Biochemist: What surface does this nanobody cover?

Structural biologist: A patch of strands and adjoining loops on the adaptor-binding domain of human PI3K catalytic subunit delta, where hydrophobic side chains lie among polar and charged ones.

Biochemist: Here is the target: ENQSVVVDFLLPTGVYLNFPVSRNANLSTIKQLLWHRAQYEPLFHMLSGPEAYVFTCINQTAEQQELEDEQRRLCDVQPFLPVLRLVARE

And the starting nanobody: QLQLVESGGGLVQAGGSMRLSCAASGSVSGYWMGWHRQAPGKQRELVAAIKGGRIKYDDSVKGRFTISRDNTKNTVYLQMNSLKVEDTAVYYCARLDMSGGQLTLYWGQGTQVTVSS

The two are predicted to dock like this:
Amino acid sequence: ENQSVVVDFLLPTGVYLNFPVSRNANLSTIKQLLWHRAQYEPLFHMLSGPEAYVFTCINQTAEQQELEDEQRRLCDVQPFLPVLRLVARE
Amino acid sequence: QLQLVESGGGLVQAGGSMRLSCAASGSVSGYWMGWHRQAPGKQRELVAAIKGGRIKYDDSVKGRFTISRDNTKNTVYLQMNSLKVEDTAVYYCARLDMSGGQLTLYWGQGTQVTVSS
Repeated sequence: ENQSVVVDFLLPTGVYLNFPVSRNANLSTIKQLLWHRAQYEPLFHMLSGPEAYVFTCINQTAEQQELEDEQRRLCDVQPFLPVLRLVARE
Repeated sequence: QLQLVESGGGLVQAGGSMRLSCAASGSVSGYWMGWHRQAPGKQRELVAAIKGGRIKYDDSVKGRFTISRDNTKNTVYLQMNSLKVEDTAVYYCARLDMSGGQLTLYWGQGTQVTVSS
């Protein structure tokens, strides 16, 4: 129940990363972990700070859904696939 | 243009088994490939998905359905055992592409599965 899950991350730059995160981690923590890893990837200099972006997921009805409440835990969001895409906030 | 063609659907009695196939015109390796289903009057839902050694099932099918793939044939399978009337739906194969900063789902045309009591 408190297992890690490997999540696929897609950055707005087109960069793709995957790494394990705790299912109990909230989205804010996951974004911090992502930023720590992304700094070593190509095109990082083109990104604004992490607060400029929001995660989206594929929900259970196969629609993309922005995850604005970043205090939610991954296990409570329940993205159907372990895939999170970052998009710029409006 | 990617084509996904499902086959293997039909009529089966409750408790029976059925195997669905999804032939892709492009690679299945490196992508989340999945089976979704849509029952009459319901929203489409993900049933099972596979990427490499990573597999996910909806709770309603765990222990009864098995997803697998053959990368050399660009084909994904869904073995469905202990079928229930509630499994009646059109089953769709999908490929999730992650390119250019975008998520895109490509869908097949679907194959009907009807489970009779």

How are variants judged?

Structural biologist: Structures and outcomes alike come from computation, with no affinities measured. Each variant is compared with the parent, the best design so far. Numbering is sequential along each chain, not an antibody scheme.

Biochemist: What does Lys56→Arg do in the binder's CDR2?

Structural biologist: It is predicted to improve binding and is carried forward. Lysine hydrogen-bonds to the backbone of target Pro79 and rests against Phe80. Arginine keeps both contacts, adds a hydrogen bond to Phe80's backbone and reaches Pro82. Its broad guanidinium group may fit this loop better.

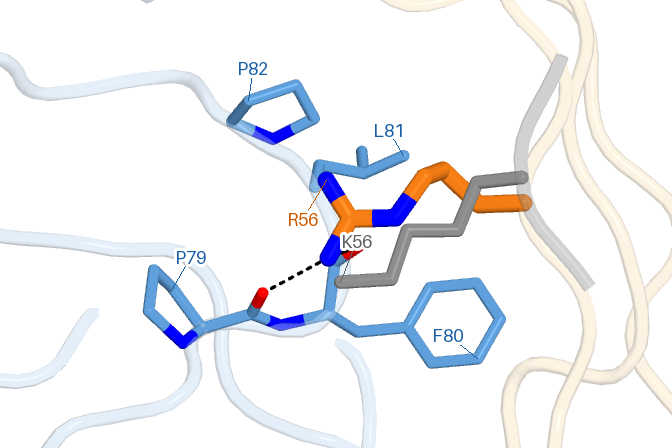
Lys56→Arg beside target Pro79 through Pro82, with the old side chain gray, the new one orange and target residues blue. Dashes in these pictures mark polar contacts in a single prediction; the description keeps to bonds found in a majority of the models.

Biochemist: And nearby Asp58→Tyr?

Structural biologist: Computed binding goes down, so the parent stays. Aspartate hydrogen-bonds to target Gln60, whereas tyrosine lies against Gln60 and Phe80. Packing may be a poor substitute for that polar contact, though hydrogen bonds to target Tyr16 also rearrange.

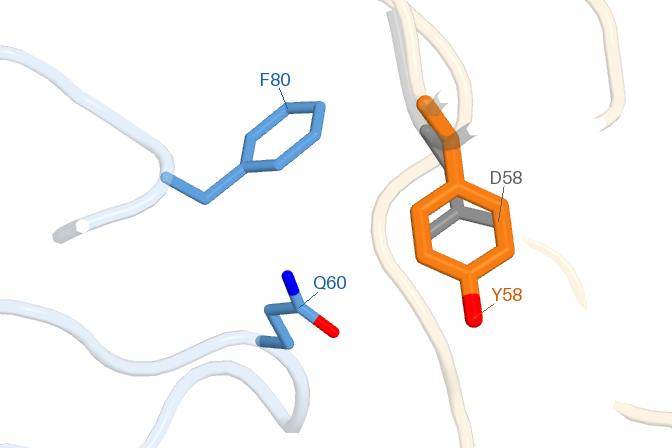
Asp58→Tyr beside target Gln60 and Phe80.

Biochemist: What about Arg54→Ile, also in CDR2?

Structural biologist: That is predicted to be damaging. Arginine forms a salt bridge with target Asp8, and both packs against Val6 and hydrogen-bonds to its backbone. Isoleucine, shorter and nonpolar, only grazes Val6, which probably explains the decline.

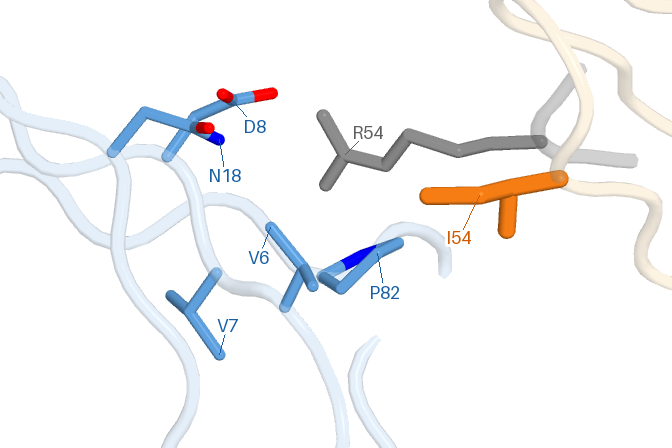
Arg54→Ile near target Val6, Val7 and Asp8.

Biochemist: How does Gln102→Glu/Leu105→Phe fare in CDR3?

Structural biologist: It is predicted to bind better and becomes the parent. Glutamate turns a hydrogen bond with target Arg85 into a salt bridge. Phenylalanine settles against target Ile58 and Ala62, where leucine only brushes Ala62. Charge pairing and fuller packing could both contribute, but their effects are not separated here.

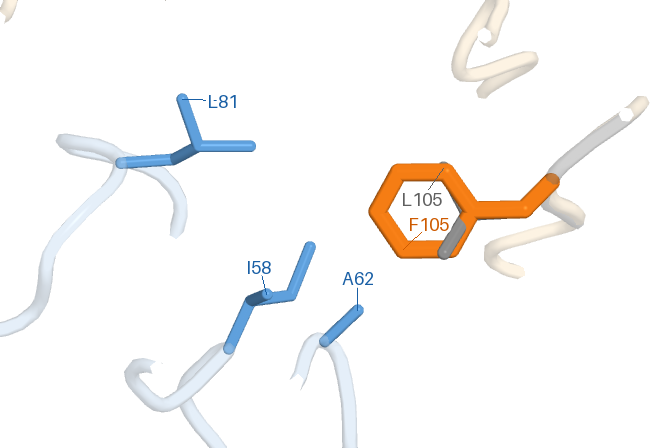
Leu105→Phe beside target Ile58, Ala62 and Leu81.

Biochemist: And Val28→Ile/Arg54→Gln/Arg56→Val?

Structural biologist: The combination is predicted to be tolerated, without displacing the parent. Binder position 28, in CDR1, makes no lasting contact either way. Gln54 loses the salt bridge to target Asp8 but keeps both Val6 contacts, suggesting that these matter more than the charge. Binder Val56 still touches target Phe80, but gives up the backbone hydrogen bond and Pro82.

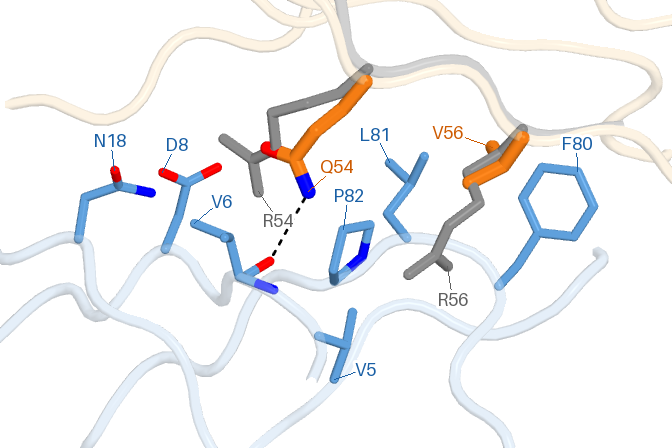
Arg54→Gln/Arg56→Val near target Val6, Asp8, Phe80 and Pro82.

Biochemist: What happens with Thr104→Arg?

Structural biologist: Computed binding is about unchanged, and the parent stays. Neither side chain at this CDR3 position steadily engages the target. Some contacts elsewhere drop away without evident cost.

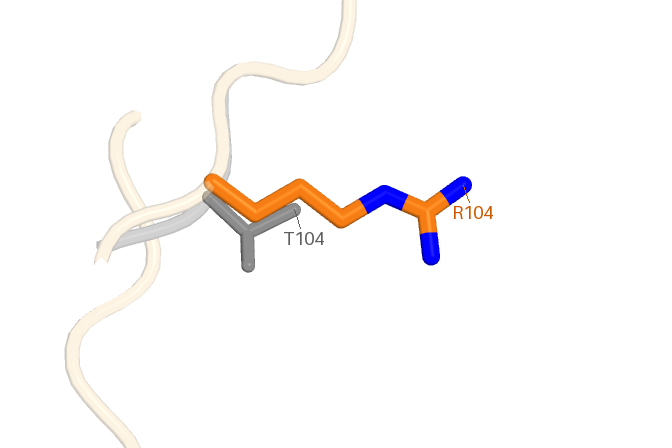
Thr104→Arg, with no target residue close enough to draw.

Biochemist: And Asp58→Met/Gly101→Tyr?

Structural biologist: Together they are predicted to impair binding. Methionine loses the hydrogen bond to target Gln60 and scarcely reaches Gln60 or Phe80. In CDR3, tyrosine simply retains glycine's backbone hydrogen bond to target Arg85. The lost polar contact is a plausible cause, but either substitution could be responsible.

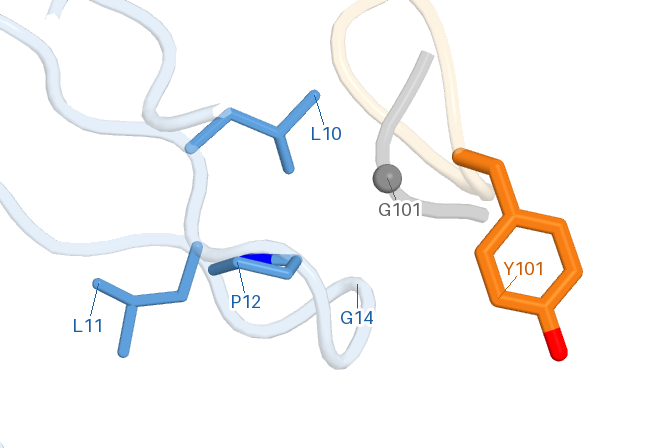
Gly101→Tyr near target Leu10, Leu11, Pro12 and Gly14.

Biochemist: What about Arg56→Val/Glu102→Gln?

Structural biologist: This pair is predicted to be harmless, but is not kept. Valine again retains only the packing against target Phe80. Glutamine loses the salt bridge, merely skimming target Arg85 and Leu10, and binder Leu103 loses its backbone hydrogen bond to target Gln64. Binder Trp32 gains contact with target Val83, but the contacts do not really explain why so little changes.

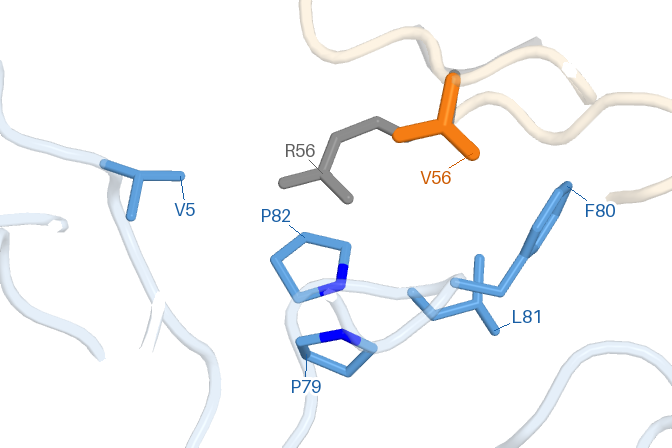
Arg56→Val beside target Pro79 through Pro82.

Biochemist: How does Arg56→Lys/Gly100→Leu/Gly101→Ser compare?

Structural biologist: It is predicted to bind worse. Lysine keeps target Pro82 but lets go of Phe80. Leucine, like the glycine it replaces, hardly meets target Gly14, while serine keeps the Arg85 backbone hydrogen bond and adds contact with Pro12. Elsewhere, CDR3 loses contacts with target Leu10 and Gln64. Both the return to lysine and a disturbed CDR3 may contribute.

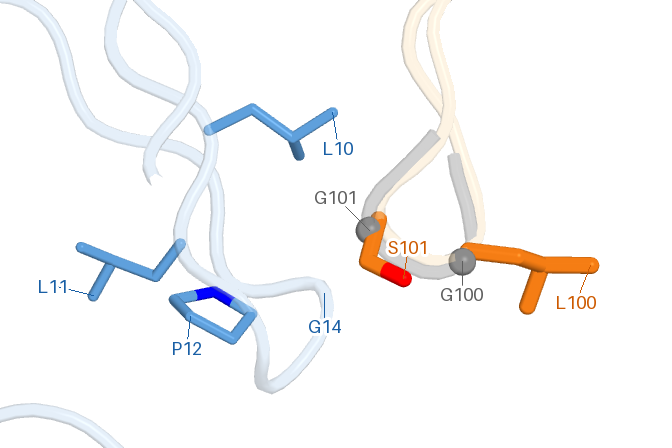
Gly100→Leu/Gly101→Ser near target Leu10, Pro12 and Gly14.

Biochemist: And Met98→Pro/Ser99→Val/Thr104→Arg, all in CDR3?

Structural biologist: Computed binding goes up, making this the parent. Proline keeps methionine's contacts with target Leu10 and Tyr16, but not Asp8 or Val83. Valine loses serine's faint touch on Leu10, and position 104 still has no steady partner. Other contacts disappear too, so the contacts do not explain the gain. Proline might stiffen the loop in a useful shape, but no variant isolates it.

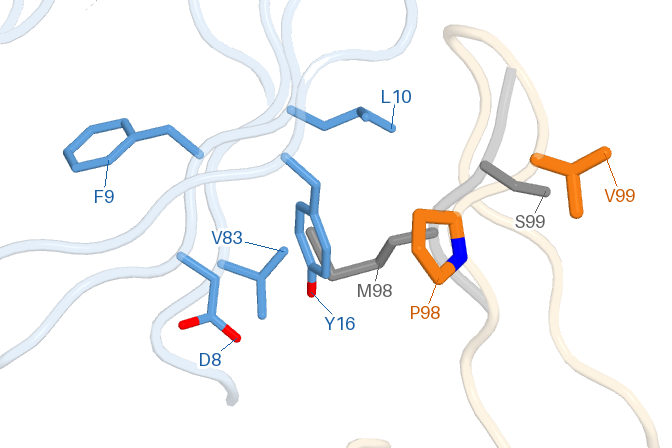
Met98→Pro/Ser99→Val near target Asp8, Leu10, Tyr16 and Val83.

Biochemist: What does Arg56→Met/Asp58→Asn do?

Structural biologist: It is predicted to be tolerated, leaving the parent in place. Arginine lies against target Phe80 and Pro82, and methionine keeps only Pro82. Asparagine preserves aspartate's hydrogen bond to target Gln60, suggesting that binder position 58 needs a polar group more than a charge.

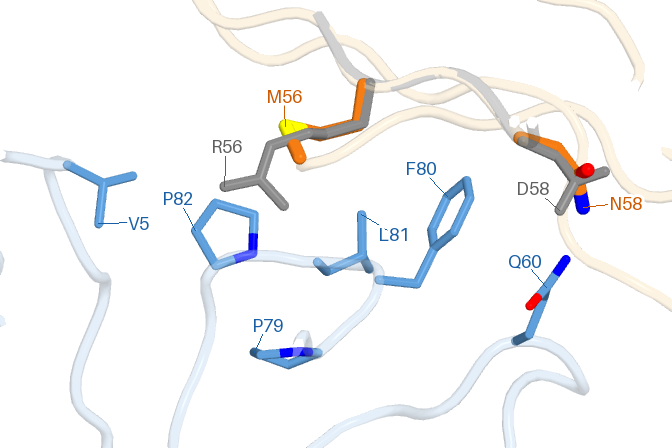
Arg56→Met/Asp58→Asn near target Gln60, Phe80 and Pro82.

Biochemist: And Trp32→Ile/Leu103→Arg/Phe105→Trp?

Structural biologist: That variant is predicted to bind far worse. In the parent, CDR1's Trp32 hydrogen-bonds to target Asp8 and covers Leu81, Pro82 and Val83. Binder Leu103 nestles against target Leu10, Val83 and Arg85, and binder Phe105 against target Ile58 and Ala62. The variant cannot be placed reliably, so its contacts are unknown. Removing an aromatic ring, putting charge on a hydrophobic patch and enlarging another ring could each disrupt the fit.

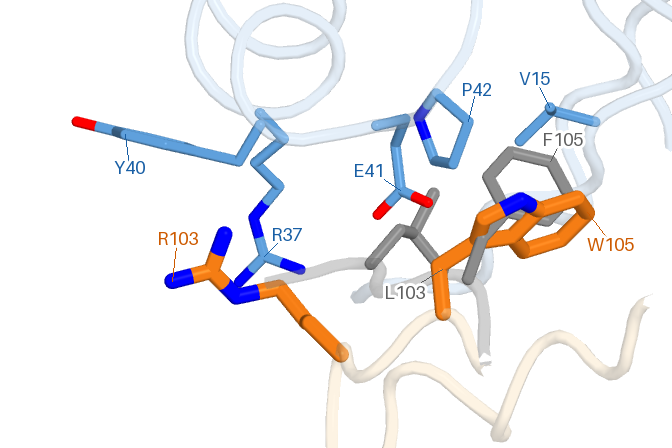
Leu103→Arg/Phe105→Trp, with the parent laid onto the variant's pose near target Val15, Arg37, Tyr40, Glu41 and Pro42.

Biochemist: What about Trp32→His/Asp58→Ala/Gly101→Tyr?

Structural biologist: Computed binding goes down sharply. Histidine keeps tryptophan's contacts except target Leu81, alanine loses the hydrogen bond to target Gln60, and tyrosine touches target Thr13 while its backbone still holds Arg85. Binder Arg54 also shifts from target Val6 and Asp8 to Ser4 and Val5. The losses may add up, and no single substitution can be blamed.

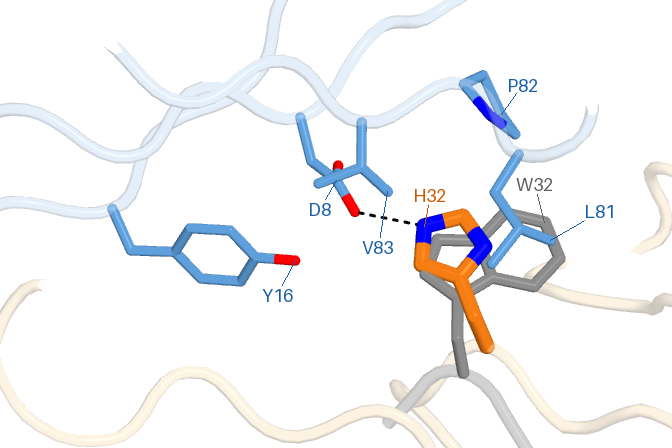
Trp32→His beside target Asp8, Leu81, Pro82 and Val83.

Biochemist: And Gly101→Trp?

Structural biologist: It is predicted to be harmful. The backbone hydrogen bond to target Arg85 survives and the ring reaches Pro12, but binder Pro98 loses target Leu10 and binder Glu102 loses its salt bridge. Every variant replacing this glycine fares worse, so it may permit a loop shape that side chains disturb.

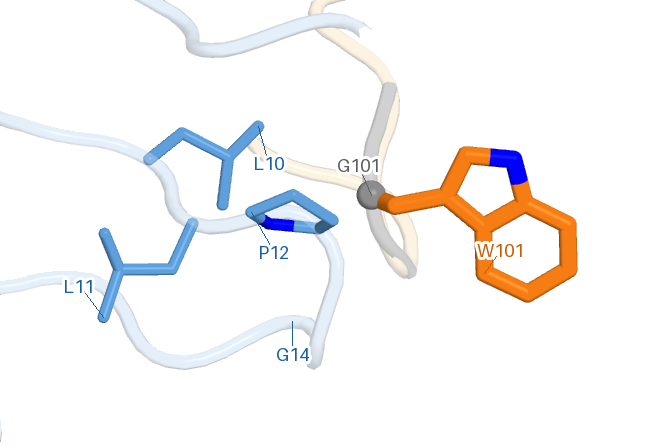
Gly101→Trp near target Leu10, Leu11, Pro12 and Gly14.

Biochemist: Which design comes out best?

Structural biologist: The one carrying Lys56→Arg/Met98→Pro/Ser99→Val/Gln102→Glu/Thr104→Arg/Leu105→Phe. It is predicted to bind far better than the start, with a confidently modelled interface.

Its sequence is: QLQLVESGGGLVQAGGSMRLSCAASGSVSGYWMGWHRQAPGKQRELVAAIKGGRIRYDDSVKGRFTISRDNTKNTVYLQMNSLKVEDTAVYYCARLDPVGGELRFYWGQGTQVTVSS

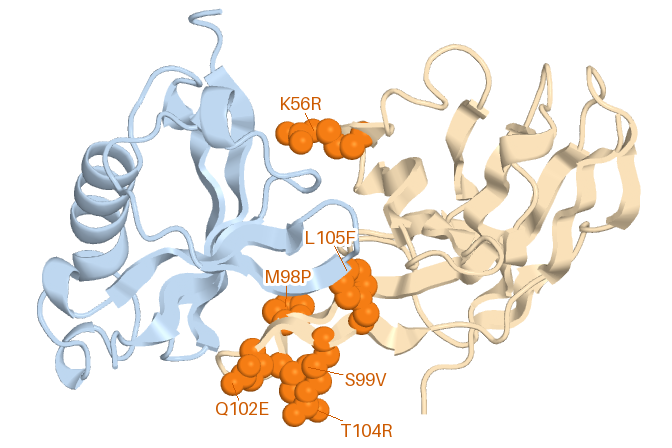
The final complex, with the target pale blue, the binder pale orange and side chains that differ from the start as orange spheres.

Biochemist: So what does this target want from a binder?

Structural biologist: The predictions favor a hydrophobic center, with binder Trp32, Pro98, Leu103 and Phe105 covering target Leu10, Tyr16, Ile58, Ala62 and Leu81 through Val83, although these choices are tested only in combinations.

Around it, they favor hydrogen bonding: arginine or glutamine at binder position 54 for the target's Val6 backbone, and aspartate or asparagine at 58 for target Gln60. Binder Gly101 and Glu102 engage target Arg85, though the salt bridge appears dispensable in one combination. At binder position 56, arginine is preferred to lysine, while valine and methionine are tolerated alongside other substitutions.

They argue against replacing Gly101, trading the hydrogen bonds at 54 or 58 for hydrophobic side chains, and remodelling Trp32, Leu103 and Phe105 together.